# Designing a minibinder against Protein yippee-like

The target is Protein yippee-like, from Pentapetalae.

Target sequence: MAGVAGNQPLYICRNCKNPIALRSDLLSKAFIIGAKCSFSKIPFFRGKKGKSGPAYMFSHAMNIIAGQKEDRKLITGAYSVADIYCCNCGEILGWKYLRAYEMQQKSKEGKFIIETAKIAKEY

Starting binder sequence: NEEEEKEMKSVALMVEEYLFQGYEPLEAFRIVVKYYEERDPNSFAYRFAKEAYEYAKEWEEAQ

Predicted complex (target, then binder):
């Protein structure tokens, strides 16, 4: 349902315009911090300026390919994840939480983290 | 070390809680930094929260 008011964003891959996620599936804002951290042994602070930053957590994503499953220790806990890529152009978008090994993080299982720099709203 | 990891985790979870409530990222970090500034300004948690805030701020300025 495309509205004349323009309040129904479909998030598309910024590189190739492939549809990736619906606004209705957005669960929360997130932030990935990179580049300059003396404490950055943990991925929360890893990344390069301009490649890390705001992200969205979605309950669903479409038109993506999951990469190889890997264990990843993040500041918030230990997880099994797979990086996710646009199925059309191969641009890396973020990751999918496959399993959370700590009870308090179980709600993240099955959810998708997508960097906002990798997607745009479609009008 | 294990105590520092627990402090980093606590800071990160507090930030996530504010983000889930709808706060913008920099505001969420600012609130958490202020929390530790007022309660425990010599702690590792405070230094960590402050560095995280500064990195987020630098990221936004680079946009």
């Amino acid at each position: 349902m495309a509205g004349v008011a323009g309040n129904q964003p479909l998030y598309i891959c910024r590189n190739c315009k492939n549809p990736i996620a619906l606004r209705s599936d957005l669960l929360s804002k997130a932030f990935i911090i990179g580049a300059k951290c003396s404490f950055s042994k943990i991925p929360f602070f890893r990344g390069k300026k301009g490649k890390s930053g705001p992200a969205y957590m979605f309950s669903h994503a479409m038109n993506i390919i999951a990469g190889q499953k890997e264990d990843r220790k993040l500041i918030t806990g230990a997880y099994s994840v797979a990086d996710i890529y646009c199925c059309n152009c191969g641009e890396i978008l973020g990751w999918k939480y496959l399993r959370a090994y700590e009870m308090q993080q179980k709600s993240k299982e099955g959810k998708f983290i997508i960097e906002t720099a990798k997607i745009a709203k479609e009008y | 070390n294990e105590e520092e990891e627990k402090e980093m985790k606590s800071v990160a979870l507090m930030v996530e809680e504010y983000l889930f409530q709808g706060y913008e990222p920099l505001e969420a970090f600012r609130i958490v930094v202020k929390y530790y500034e007022e309660r425990d300004p010599n702690s590792f948690a405070y230094r960590f929260a402050k560095e995280a805030y500064e990195y987020a701020k630098e990221w936004e300025e680079a946009q």

Every structure and binding outcome described here comes from computation, not from experimental measurement.

## Helix 1 and the contacts around target Phe39

Would histidine in place of Leu13, together with leucine in place of Phe44, hurt the starting binder's grip on the target?

Result: Yes, it is predicted to weaken binding. Binder Leu13 originally rests against target Thr76, and binder Phe44 against target Phe39, but the new design cannot be placed reliably on the target. A more polar residue at 13 or the loss of a ring at 44 could be responsible. The starting design remains the incumbent, the best so far and the basis for the next design.

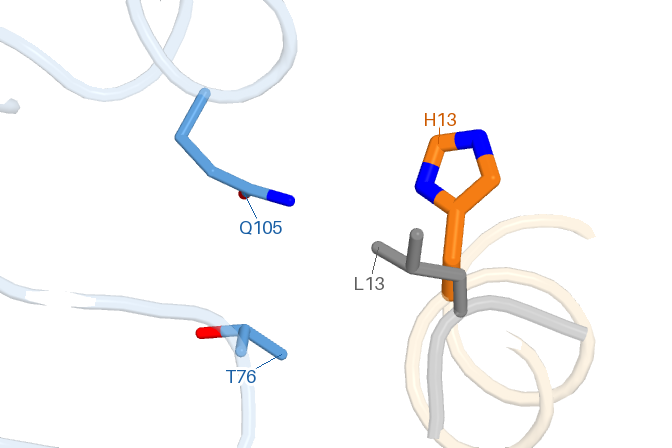
Histidine in place of binder Leu13, near target Thr76 and Gln105, with the old side chain gray, the new one orange and target residues blue. Here and below, any dashes link polar atoms that lie close in one sampled model; the text follows the consensus of the predictions, so the two can differ.

Does isoleucine in place of binder Leu19 confer improved recognition of the target?

Result: No, predicted recognition worsens, and the incumbent stays. Leu19 lies against target Ala30, whereas the isoleucine design has no dependable bound arrangement. The two residues are equal in size, so shape probably matters: isoleucine branches closer to the backbone and may fit this helical site less well.

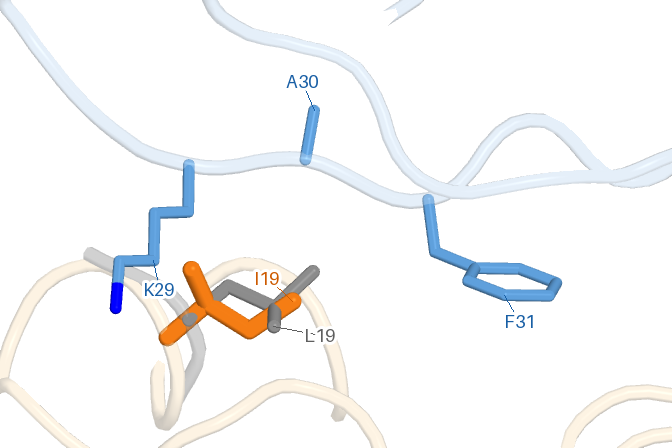
Isoleucine in place of binder Leu19, beside target Lys29, Ala30 and Phe31.

Is tyrosine in place of binder Glu16 a gain, a loss or neutral for binding?

Result: A large predicted loss, so Glu16 is kept. The glutamate forms a salt bridge with target Lys108, and with tyrosine no convincing complex emerges. A bulky, neutral ring cannot reproduce that charge pairing, which is a likely reason.

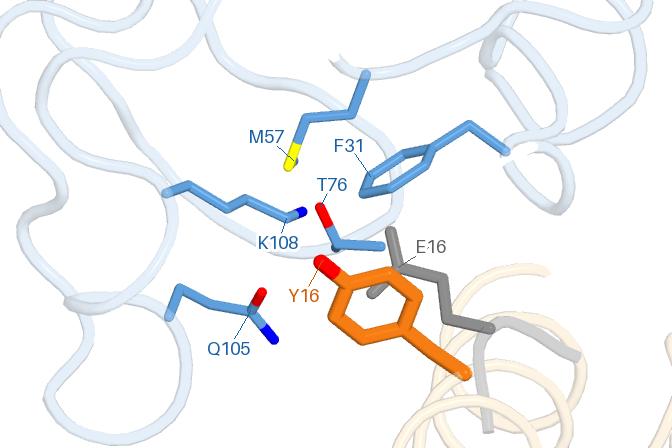
Tyrosine in place of binder Glu16, with target Phe31, Met57, Thr76, Gln105 and Lys108.

Might glycine in place of binder Phe48, plus glutamine in place of Glu58, make this a weaker binder?

Result: Not weaker, just about equivalent in the prediction, and neither substitution is adopted. Phe48, on helix 3, sits against target Phe39 and Phe45, while glycine only grazes Phe39. Position 58 has no lasting contact either way. The ring thus appears dispensable despite its contacts.

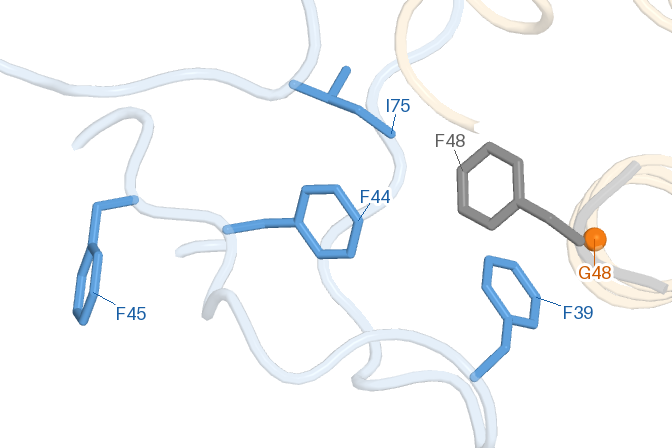
Glycine in place of binder Phe48, with target Phe39, Phe44, Phe45 and Ile75.

## The beginning of helix 1 and a loop

Would glutamate in place of Lys6 and alanine in place of Asp40 hurt the binder's grip?

Result: No, modelled binding holds roughly steady, and the incumbent is unchanged. Neither position 6 in helix 1 nor position 40 in a loop engages the target consistently, before or after. That probably explains why their charges can change with little effect.

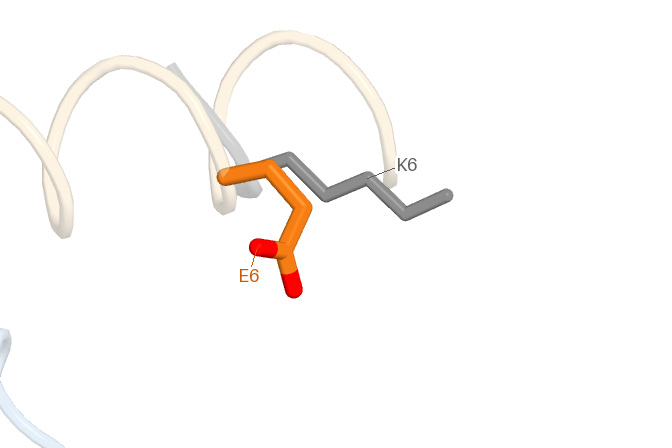
Glutamate in place of binder Lys6, with no target residue near enough to draw.

Does tyrosine in place of binder Glu5 improve recognition of the target?

Result: No, predicted recognition is essentially unaffected, so Glu5 stays. Its salt bridge with target Lys73 gives way to tyrosine packing against Lys73 and Ile75, plus a hydrogen bond to the Ile75 backbone. The new contacts plausibly offset the lost charge pair.

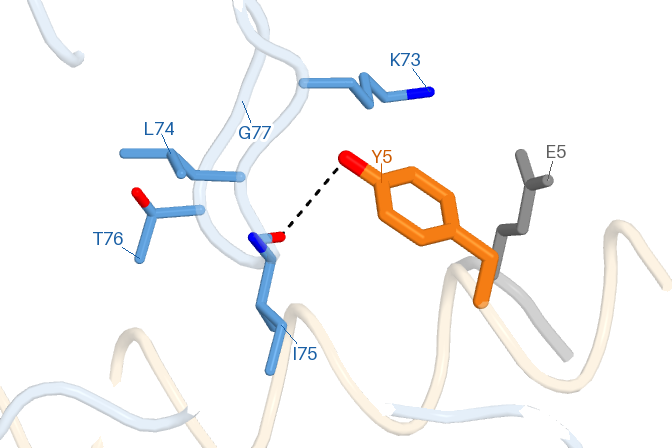
Tyrosine in place of binder Glu5, alongside target Lys73 through Gly77.

## Helix 3 opposite target Ile33 and Ser52

How should valine in place of binder Ala52, combined with glutamate in place of Tyr55, be labelled: gain, loss or neutral?

Result: A predicted gain. Ala52 only brushes target Ile33 and Phe45, whereas the larger valine settles against Ile33. At 55, the tyrosine's contact with target Phe45 is exchanged for packing and a hydrogen bond with target Ser52. Better nonpolar filling, the new polar contact or both may help, since neither substitution is tested alone. This design becomes the incumbent, carrying Val52 and Glu55 forward.

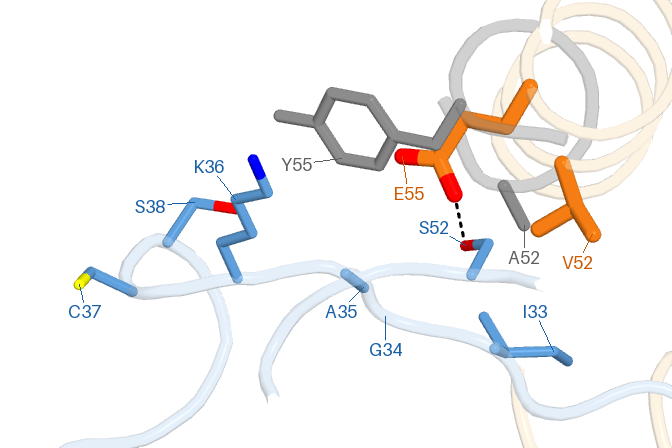
Glutamate in place of binder Tyr55 and valine in place of Ala52, with target Ile33 through Ser38 and Ser52.

## Helix 1 beside target Lys29 and Ala30

Do serine in place of binder Leu19 and asparagine in place of Arg39 make a weaker binder?

Result: Yes, a weaker one is predicted, and the incumbent stands. Leu19 leans on target Lys29 and Ala30. Serine still touches Ala30 and forms hydrogen bonds with target Ser28 and the backbone of Lys29 and Ala30. Position 39, in helix 2, has no stable contact in either design.

The binder also shifts. Its Val15, Glu16 and Pro25 gain packing against target Ala30, Phe31 and Lys29, respectively, while its Glu24, Phe29 and Val52 lose packing against target Lys29, Phe31 and Ile33.

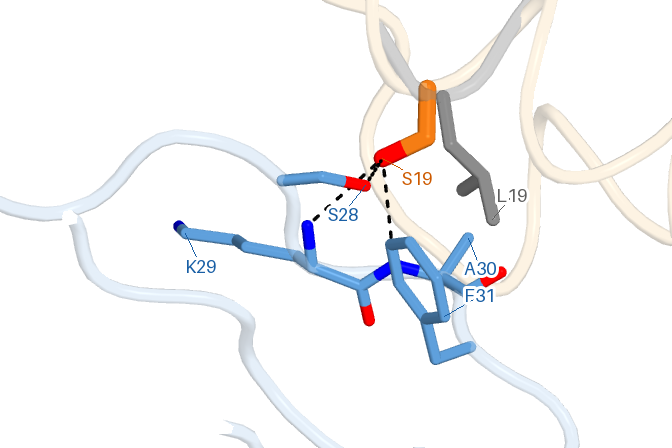
Serine in place of binder Leu19, with target Ser28, Lys29, Ala30 and Phe31.

Would serine in place of Leu19, on its own, hurt the binder's grip?

Result: Yes, binding is expected to weaken, so Leu19 is retained. Serine again meets target Ala30, with hydrogen bonds to its backbone and to target Ser28. Some packing appears elsewhere, but that of binder Glu24 on target Lys29 and of binder Ala56 on target Phe31 disappears. The substitution at 39 is therefore not needed for a loss. Polar groups must shed water to pair up, so the new hydrogen bonds may not repay the loss of leucine's nonpolar fit.

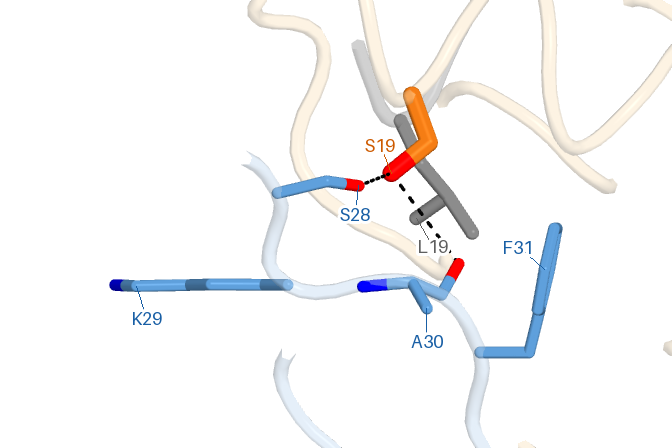
Serine in place of binder Leu19, facing target Ser28 through Phe31.

## Charge pairs and close packing on helices 1 and 3

Does valine in place of binder Glu16 confer better recognition?

Result: No, computed recognition worsens sharply, and the incumbent holds. Valine cannot form the salt bridge with target Lys108, and the design finds no reliable position on the target. Both a large and a small uncharged replacement fare badly, which suggests that the negative charge matters.

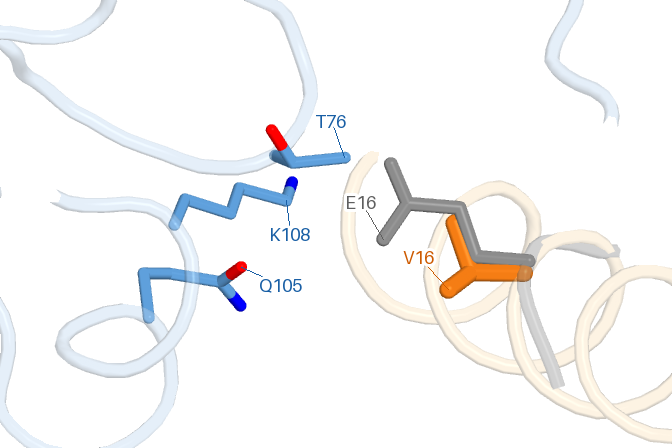
Valine in place of binder Glu16, laid onto the earlier design's pose, with target Thr76, Gln105 and Lys108.

Does lysine in place of binder Ala56 count as a gain, a loss or neutral?

Result: A large loss in predicted binding, so Ala56 remains. Its methyl group nestles against target Phe31, while the lysine design yields no trustworthy complex. A long, charged side chain probably has too little room beside that ring.

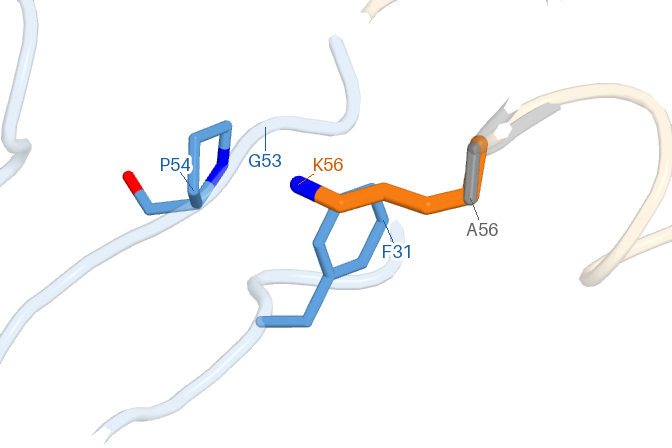
Lysine in place of binder Ala56, overlaid on the earlier design's pose, with target Phe31, Gly53 and Pro54.

Might glutamate in place of binder Lys9 make this a weaker binder?

Result: Yes, far weaker by prediction, and Lys9 stays. The lysine lies along target Thr76 and forms a salt bridge with target Glu102. With glutamate, the binding mode is uncertain. Reversing the charge likely turns attraction into repulsion, unlike the same reversal at binder position 6, which has no target partner.

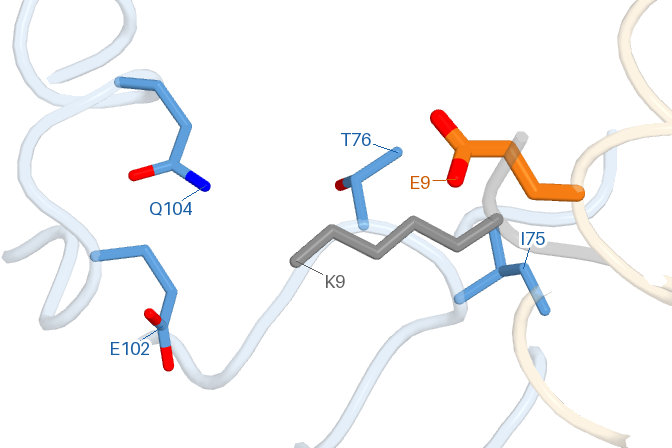
Glutamate in place of binder Lys9, near target Ile75, Thr76, Glu102 and Gln104.

Would alanine in place of Val15, together with serine in place of Leu19, loosen the binder's grip?

Result: Yes, modelled binding weakens greatly, and the pair is set aside. Val15 has no persistent contact, and alanine only skims target Ala30. Ser19 gives up leucine's packing on target Lys29, keeps Ala30, and forms hydrogen bonds with Ser28 and the Lys29 backbone. The binder shifts and makes some new contacts, but its Phe29 and Ala56 lose target Phe31, and its Val52 loses target Ile33. This disrupted packing may account for the drop.

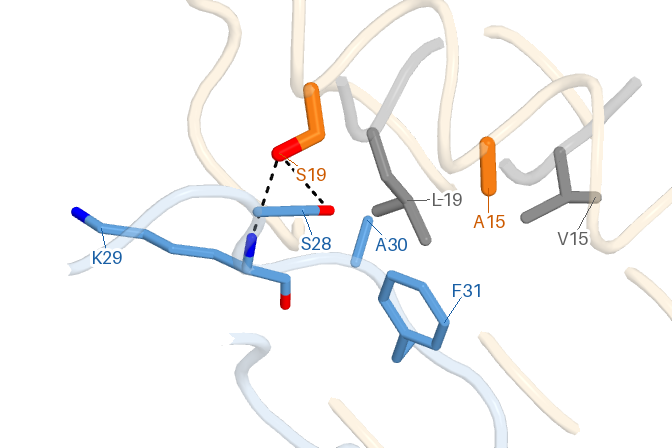
Serine in place of binder Leu19 and alanine in place of Val15, with target Ser28 through Phe31.

## The patch at target Ser52 and other helical contacts

Do valine in place of binder Phe48 and methionine in place of Glu55 improve recognition?

Result: No, recognition is predicted to worsen, leaving the incumbent in place. Valine preserves contact with target Phe39. Methionine touches target Ile33 and Ser52 but lacks glutamate's hydrogen bond, and binder Glu16 gains contact with target Thr76. The earlier tolerance of glycine at 48 points tentatively to methionine, though this pair cannot settle the cause.

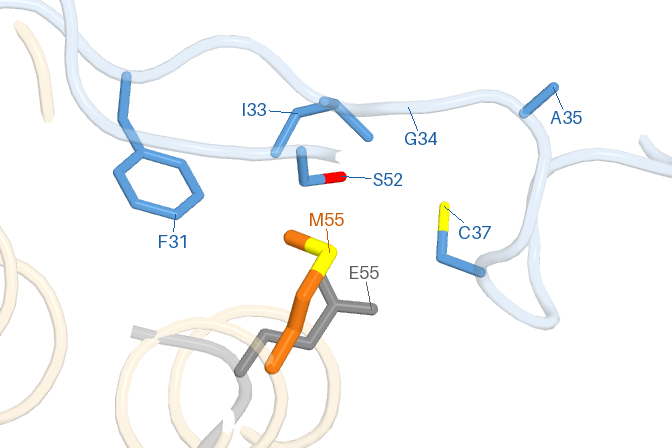
Methionine in place of binder Glu55, with target residues including Phe31, Ile33 and Ser52.

Is valine in place of binder Pro25, with lysine in place of Glu55, a gain, a loss or neutral?

Result: About neutral in the prediction, and neither is carried forward. In helix 2, valine meets target Phe31 as proline does. Lys55 loses the hydrogen bond to target Ser52 and makes only glancing contacts. Binder Phe20 gains a backbone hydrogen bond to target Ser28 and binder Glu51 gains packing on target Ser38, while binder Glu24 loses packing on target Lys29. The Ser52 hydrogen bond seems replaceable, at least in this combination.

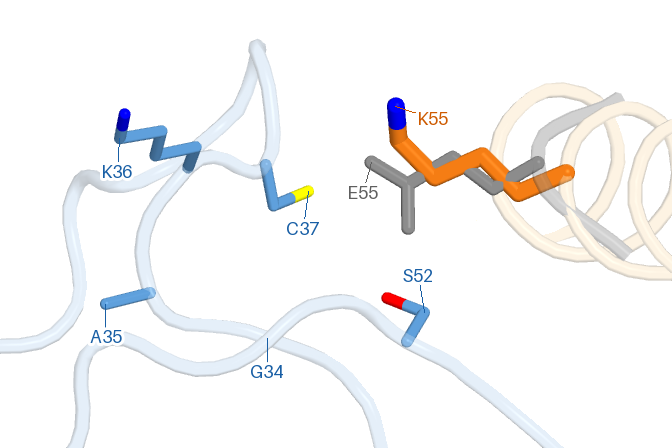
Lysine in place of binder Glu55, with target Gly34 through Cys37 and Ser52.

Do asparagine in place of binder Lys9 and aspartate in place of Glu55 give a weaker binder?

Result: Yes, a much weaker one is predicted, so the incumbent continues. Lys9 engages target Thr76 and Glu102, and Glu55 engages target Ser52, but the new design has no well-defined placement. Losing the positive charge at 9 is a plausible cause, given the result with glutamate there, although aspartate's shorter reach may contribute.

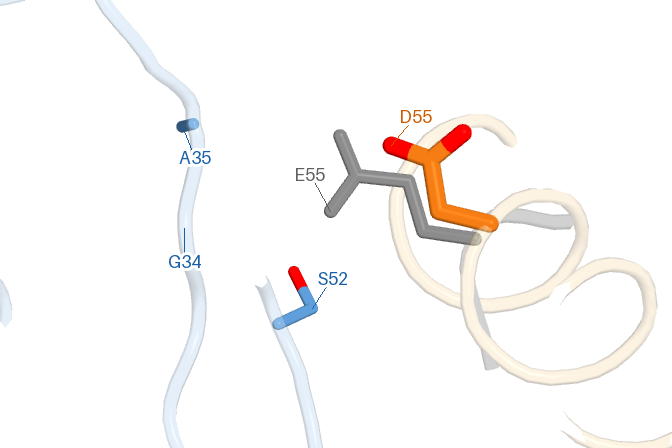
Aspartate in place of binder Glu55, superimposed on the earlier design's pose, with target Gly34, Ala35 and Ser52.

## The middle of helix 1

Would alanine in place of Val15, by itself, hurt the binder's grip?

Result: No, it is predicted to improve it greatly, and this design becomes the incumbent. Neither residue at 15 keeps contact with the target. Elsewhere, binder Gly22 gains a backbone hydrogen bond to target Lys29, and binder Val52 gains packing against target Phe31. The smaller side chain may let the binder settle differently, but its own contacts do not explain the gain. The same substitution accompanies a large loss when paired with Ser19, so its benefit appears to depend on context.

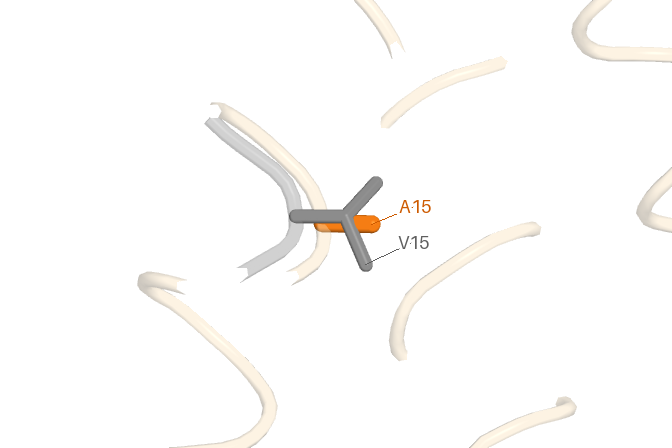
Alanine in place of binder Val15, with no target residue close enough to show.

## The whole interface

The best design overall carries Ala15, Val52 and Glu55. It is predicted to bind far better than the starting design, and its interface is modelled with confidence.

Final binder sequence: NEEEEKEMKSVALMAEEYLFQGYEPLEAFRIVVKYYEERDPNSFAYRFAKEVYEEAKEWEEAQ

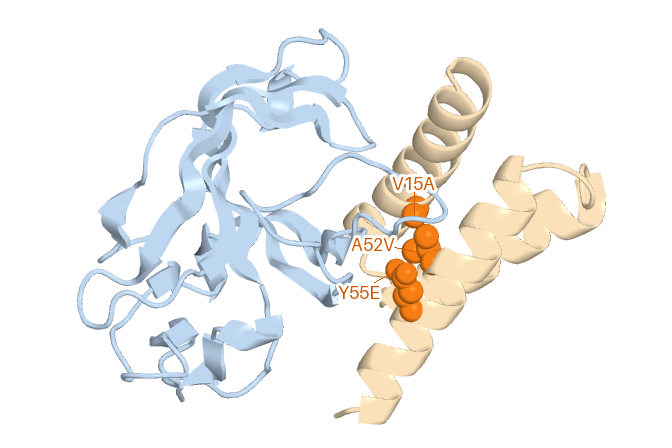
The final complex, with the target pale blue, the binder pale orange and the side chains that differ from the start as orange spheres.

On helix 1, the predictions favor complementary charges: Lys9 facing target Glu102, and Glu16 facing target Lys108. They also favor leucine at 19 against target Lys29 and Ala30, accompanied by a small alanine at 15. Binder Ala12 and Leu13 supply nonpolar contacts with target Ile75 and Thr76, though neither is tested alone.

Around target Phe31 and Ile33, they favor nonpolar packing, supplied by binder Pro25, Phe29, Val52 and a small Ala56. Val52 is favored jointly with Glu55, which reaches target Ser52. Binder positions 5, 6, 40, 48 and 58 appear more permissive.

The predictions argue against removing or reversing the charges at binder positions 9 and 16, placing a long, charged residue at 56, or exchanging Leu19 for isoleucine or serine, even when the exchange adds hydrogen bonds.